User: The target is DNA polymerase III subunit beta from Candidatus Viridilinea mediisalina, possibly just one domain: MATKPSLETIILRLQQLMPEIISEYSVKKIFVFGSYARHEQRDDSDLDLLVTFYTKPGLLKYIALEQYLSDMLGIPVDLVMESALRPEVATHVYADLIHV
The starting design is an 80-residue minibinder: SEDGRLERGIEAWLLRHGHLVEKKAVKYLAYYEDFRAELLRMIAKAQGATKAELEAELAQLDKAAVIFRRILRRVRKALQ

In silico complex, binder last:
Amino acid sequence: MATKPSLETIILRLQQLMPEIISEYSVKKIFVFGSYARHEQRDDSDLDLLVTFYTKPGLLKYIALEQYLSDMLGIPVDLVMESALRPEVATHVYADLIHV
Amino acid sequence: SEDGRLERGIEAWLLRHGHLVEKKAVKYLAYYEDFRAELLRMIAKAQGATKAELEAELAQLDKAAVIFRRILRRVRKALQ
Repeated sequence: MATKPSLETIILRLQQLMPEIISEYSVKKIFVFGSYARHEQRDDSDLDLLVTFYTKPGLLKYIALEQYLSDMLGIPVDLVMESALRPEVATHVYADLIHV
Repeated sequence: SEDGRLERGIEAWLLRHGHLVEKKAVKYLAYYEDFRAELLRMIAKAQGATKAELEAELAQLDKAAVIFRRILRRVRKALQ
């Protein structure tokens, strides 16, 4: 049994989760970025996801979404709000995006 | 002793995972500050039941921040 799923498996699982994520959390778009998007992930890598919302959730619901995704995907998720990206990091984030 | 073995096990787990826990607590506290500032602006303009609902949300948010700060202190102590 693999300790981490492949990027392709992650995207498939995310696509299967999207109806619930959209309906329960008002998610508009999710993108993969970072080491997984560049195929440079290691066993200790987080899955970096960039998210946008139709209606921004409160902080506790946001944290619940992050944990839910970690649990369902079986890897630690670092969920980043696009609206919270600082300009100095945004350039490299946008260079790697894979739309889910 | 059993307590010593368990304590060493917990410390080993924190050492393996504590940087992730620290990273998340730092992120959540940064997000908390932004959410809190927005909520206070909304409360300043609100009245009646709407204001009461926003004040209840603020109280829940502040409780969460206490927990995140406690977690951050504990994980940083463990990482020393």
How does it sit?

Expert: All structures and binding outcomes here come from computation, not measurement. The binder leans mainly on its second helix. There K23, K24 and K27 meet the target's acidic D46, E66 and D78, while Y28, Y31 and F35 cover a greasier patch around target L59, Y62, I63 and M81. Binder E38 pairs with target K56, and L61 and F68, on the third helix, touch target L59 and I63. This design is our initial template, the one candidates are built on and compared with.

User: Binder K24 pairs with target E66 and hydrogen-bonds to V77's backbone; Y31 rests on target L59, Y62, M81 and A84. Any binding benefit from K24I with Y31E?

Expert: None; a large liability is predicted, with no reliable pose. Losing a charge pair and putting an acid against greasy residues could each be responsible.

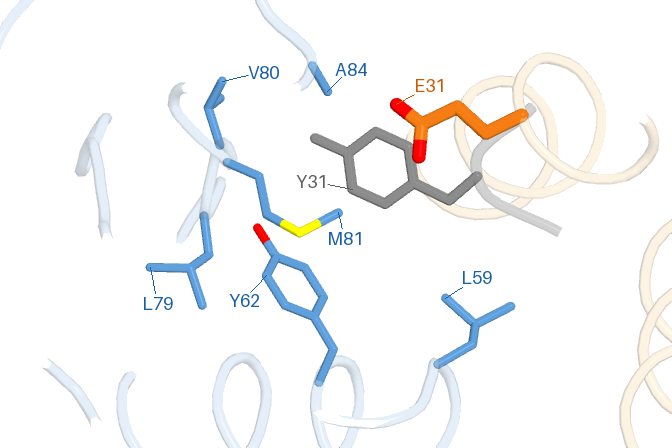
Y31E overlaid on the template's pose near L59, Y62 and M81, with the old side chain gray, the new orange and target residues blue. Dashes in these pictures mark polar contacts in a single prediction; only those that persist from model to model count as bonds in the text.

User: Binder L20 grazes target D46, and F35 covers target K56, G58, L59 and M81. Estimate how L20E with F35L affects binding.

Expert: It likely impairs it. E20 finds no lasting partner, and the smaller L35 misses M81. Either replacement may carry the cost.

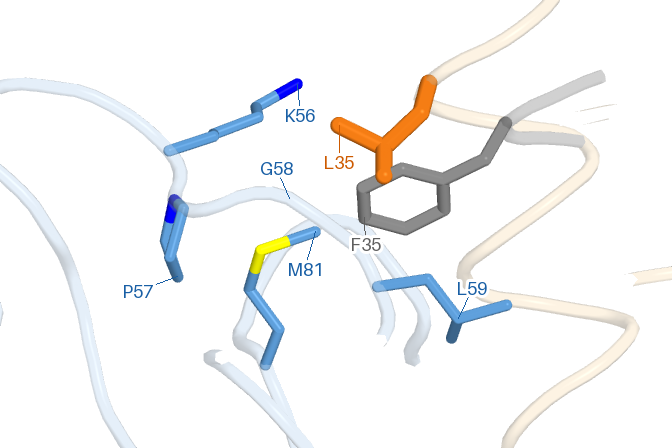
F35L beside target K56, G58, L59 and M81.

User: Binder E38 pairs with target K56, and binder A64 brushes target L60. Is the E38D, A64M candidate stronger or weaker?

Expert: Weaker, by prediction. D38 keeps the salt bridge and M64 reaches target L59 and L60, but binder F35 loses L59 and M81. The added bulk may displace it, though the replacements aren't separated here.

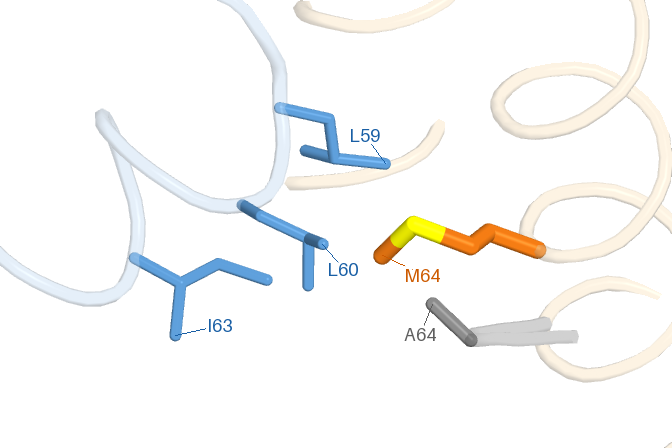
A64M near target L59, L60 and I63.

User: Binder K27 bridges target E66 and D78 and hydrogen-bonds to L79's backbone. Does K27Y help, together with A64L beside target L60?

Expert: No, it is predicted to hurt badly, and no convincing pose emerges. Tyrosine lacks the charge those acids probably need, although L64 may contribute.

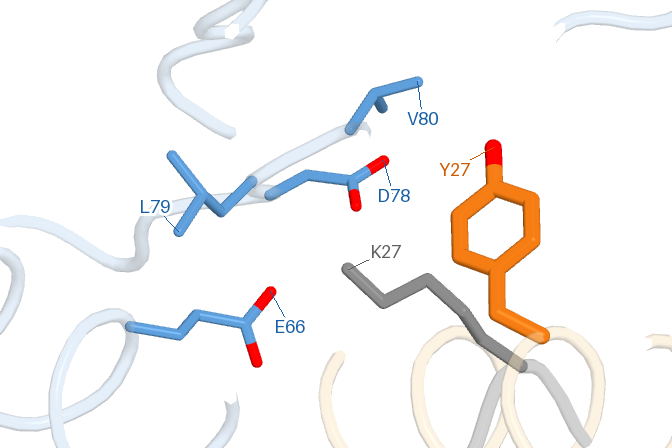
K27Y overlaid on the template's pose near target E66, D78 and L79.

User: What would you expect from K24S alone, at the binder lysine holding target E66 and V77?

Expert: Likely impaired binding. S24 hydrogen-bonds to target Q67 instead, and binder Y28 loses its hydrogen bond to E66. Serine seems too short, and lacks the charge, to stand in for lysine.

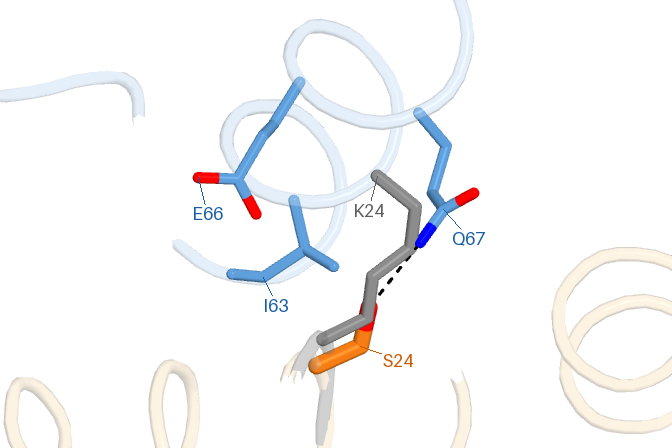
K24S near target I63, E66 and Q67, with the old binder overlaid on the new pose.

User: Binder A49, in the third helix, has no regular target contact. Is A49K stronger or weaker?

Expert: Stronger, in the prediction, so it becomes the template. K49 also stays off the target, so contacts don't explain the gain.

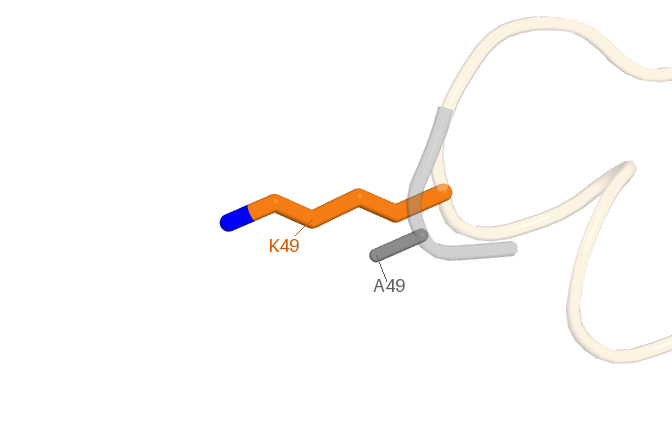
A49K, with no target residue close enough to draw.

User: Binder Y28 lies against target I63 and E66, hydrogen-bonding to the latter. Any benefit from Y28V?

Expert: None; the predicted loss is severe, with no dependable pose. Valine presumably cannot match the ring's reach, and it has no hydroxyl for E66.

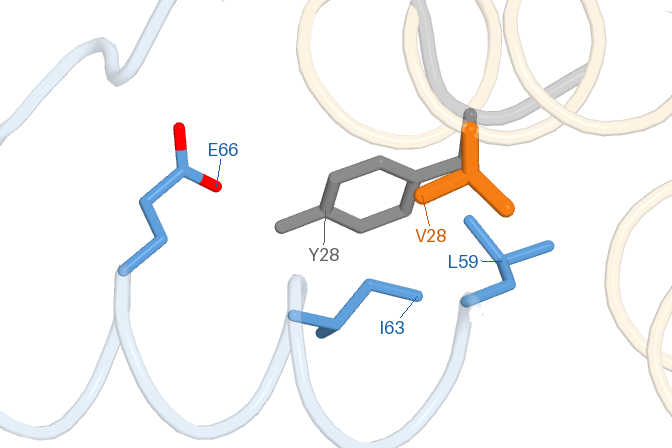
Y28V near target L59, I63 and E66.

User: Estimate the effect of K27I, at the binder's link to target E66, D78 and L79.

Expert: It likely impairs binding greatly, leaving no credible pose. This isolates position 27, and suggests that a hydrocarbon cannot replace an amine lodged among acids and backbone.

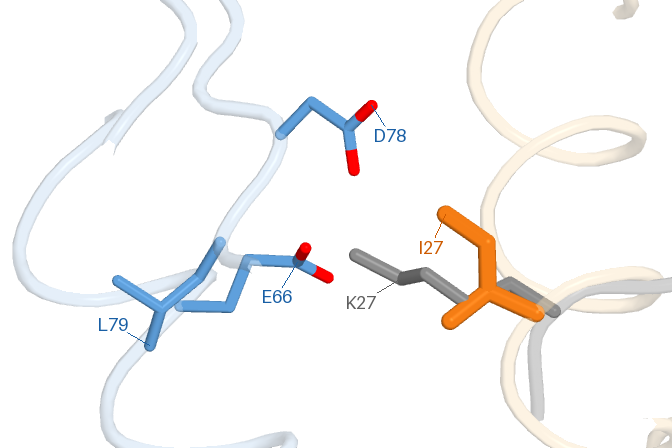
K27I overlaid on the template's pose near target E66, D78 and L79.

User: Binder F35 sits on target K56, G58, L59 and M81. Is F35Y stronger or weaker?

Expert: Much weaker, as modelled. Y35 trades target L59 and M81 for P57, while binder Y31 loses A84 and its hydrogen bond to M81's backbone. The hydroxyl may fit this greasy spot poorly, disturbing the neighboring ring.

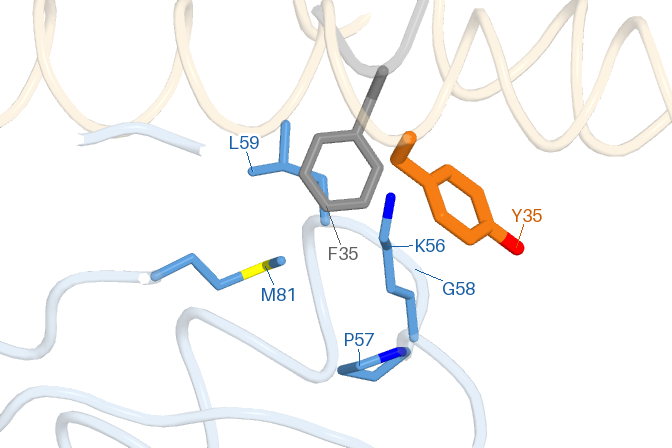
F35Y beside target K56, P57, G58, L59 and M81.

User: Binder K23 bridges target D46 and D78. Is anything gained by combining K23R with F35Y, on that same ring over L59 and M81?

Expert: No, a heavy penalty is predicted. R23 keeps only D46, and Y35 shifts as before. F35Y alone is very costly, so this says little about arginine.

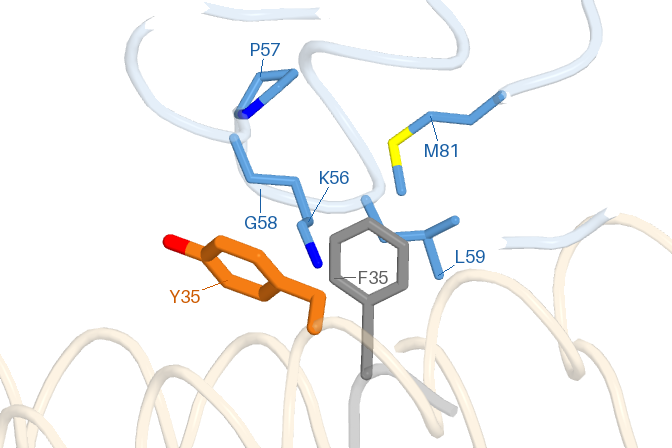
F35Y in the combined candidate, near target K56, P57, L59 and M81.

User: How would K24Y affect binding, given the binder lysine's ties to target E66 and V77?

Expert: It likely impairs it severely; no pose is trustworthy. A bulky, neutral ring seems ill suited to a spot served by a slender cation.

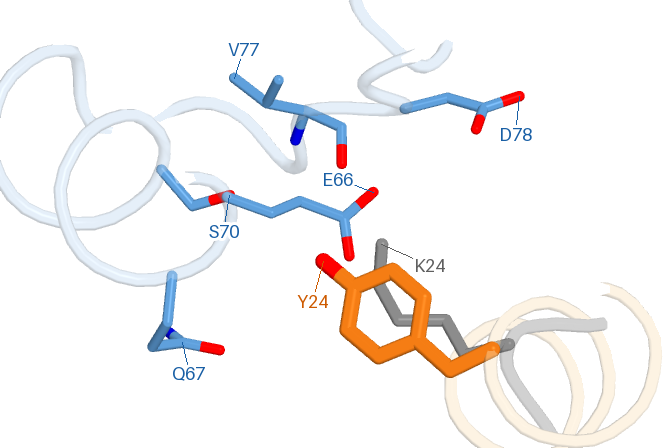
K24Y overlaid on the template's pose near target E66, Q67 and V77.

User: Take K24L at that same E66 contact, plus D34E, where the binder has no lasting partner. Stronger or weaker?

Expert: Predicted far weaker, again without a reliable pose. The lost lysine is the likelier cause, given the other candidates at 24, but D34E isn't tested alone.

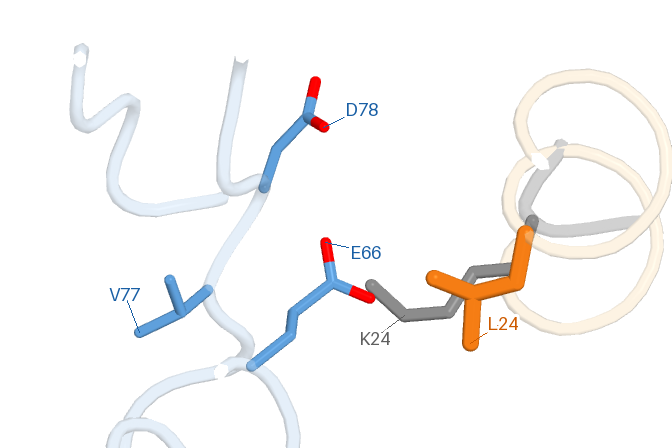
K24L overlaid on the template's pose near target E66, V77 and D78.

User: Any benefit from K24R, facing target E66 and V77, with E38I, where the binder pairs with target K56?

Expert: None; the computed loss is large. R24 keeps lysine's contacts and adds target D46 and D78, while I38 only skims K56. The lost salt bridge may be responsible, but arginine cannot be cleared.

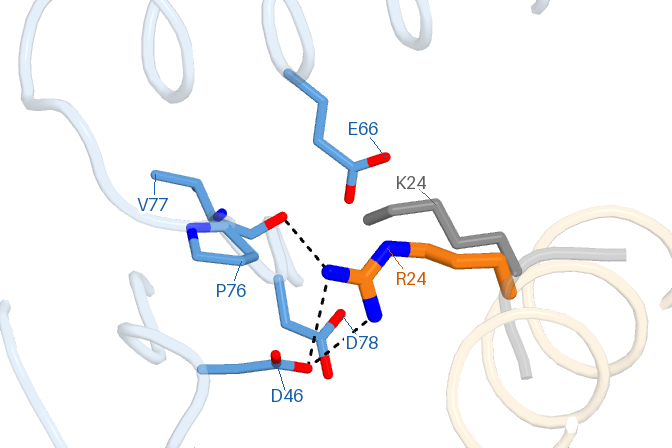
K24R among target D46, E66, V77 and D78.

User: Binder K23 holds target D46 and D78, and Y31 covers target L59, Y62, M81 and A84. Your estimate for K23I with Y31W?

Expert: Binding likely suffers greatly, and no pose is convincing. Isoleucine gives up the charge and tryptophan may crowd the patch; their shares are unknown.

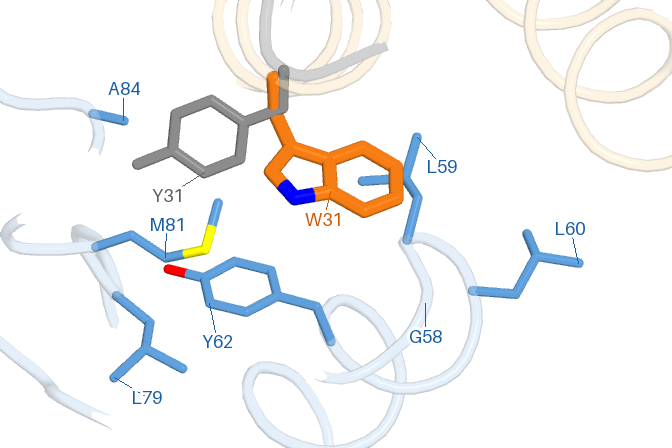
Y31W overlaid on the template's pose near target L59, Y62, M81 and A84.

User: Now K23R, facing target D46 and D78, with A65G, where the binder's third helix has no steady contact. Stronger or weaker?

Expert: Predicted much stronger, and this is the new template. R23 keeps only D46 and G65 just brushes target L59, but the pose shifts. On the binder's first helix, E2 now pairs with target K61, and D3 and L6 settle against L60, while binder Y31 gives up A84 and its M81 hydrogen bond. Removing a methyl may let the helices seat differently, but neither replacement earns the credit alone.

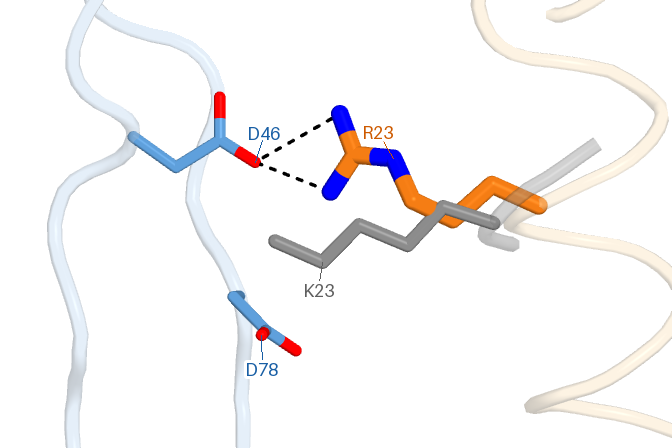
K23R beside target D46 and D78.

User: Binder A64 now rests against target L60. Any benefit from A64M?

Expert: None; it is a major predicted liability. M64 touches target L59 and L60, but the pose moves and binder E2, D3 and L6 lose their contacts. The space apparently suits a small side chain, consistent with the earlier candidates at 64.

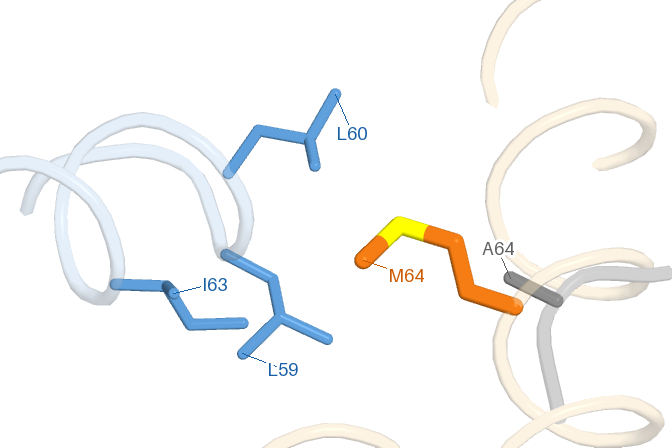
A64M near target L59, L60 and I63, with the old binder overlaid on the new pose.

User: Binder I10, in the first helix, nestles against target L60, I63 and Q67. Estimate the effect of I10A.

Expert: It likely impairs binding sharply. A10 loses touch with the target, the pose shifts, and binder E2, D3 and L6 let go. Isoleucine probably anchors this helix.

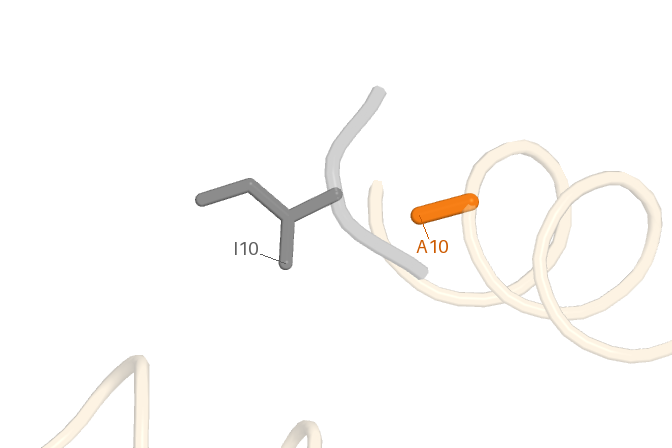
I10A with the old binder overlaid on the new pose and no target residue close enough to draw.

User: And is I10F, at that same contact with target L60, I63 and Q67, stronger or weaker?

Expert: Much weaker, by prediction. F10 makes no steady contact, and the same first-helix contacts vanish as the pose moves. With alanine also losing, shape seems to matter beyond greasiness.

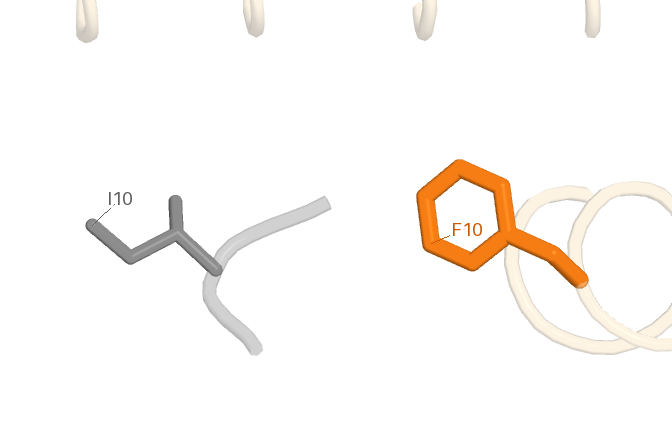
I10F with the old binder overlaid on the new pose and no target residue close enough to draw.

User: Which design comes out best, and what does this target want?

Expert: The best carries K23R, A49K and A65G, with a confidently modelled interface and far better predicted binding than the start: SEDGRLERGIEAWLLRHGHLVERKAVKYLAYYEDFRAELLRMIAKAQGKTKAELEAELAQLDKAGVIFRRILRRVRKALQ

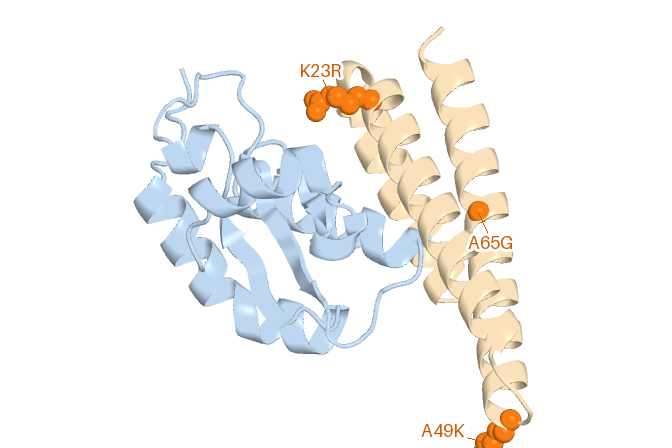
The final complex, target pale blue and binder pale orange, with changed side chains as orange spheres.

The predictions favor positive charges facing the target's acids: binder K24 at E66, K27 at E66 and D78, and R23 at D46. The lysines also hydrogen-bond to the backbone of the target's strand. Opposite target L59, Y62, I63 and M81, they favor tyrosines at binder 28 and 31, which combine packing with hydrogen bonding, followed by F35 and E38 at target K56.

Around target L60, they favor a close fit, with isoleucine at binder 10, alanine at 64, and D3 and L6 alongside. Binder E2 pairs with target K61, and W13 and R16 reach target D71, though these go untested.

They argue against neutral residues at 24 or 27, valine at 28, tyrosine at 35, bulk at 64, and either alanine or phenylalanine at 10. Extra contacts at one position can cost more elsewhere, so the whole modelled pose matters.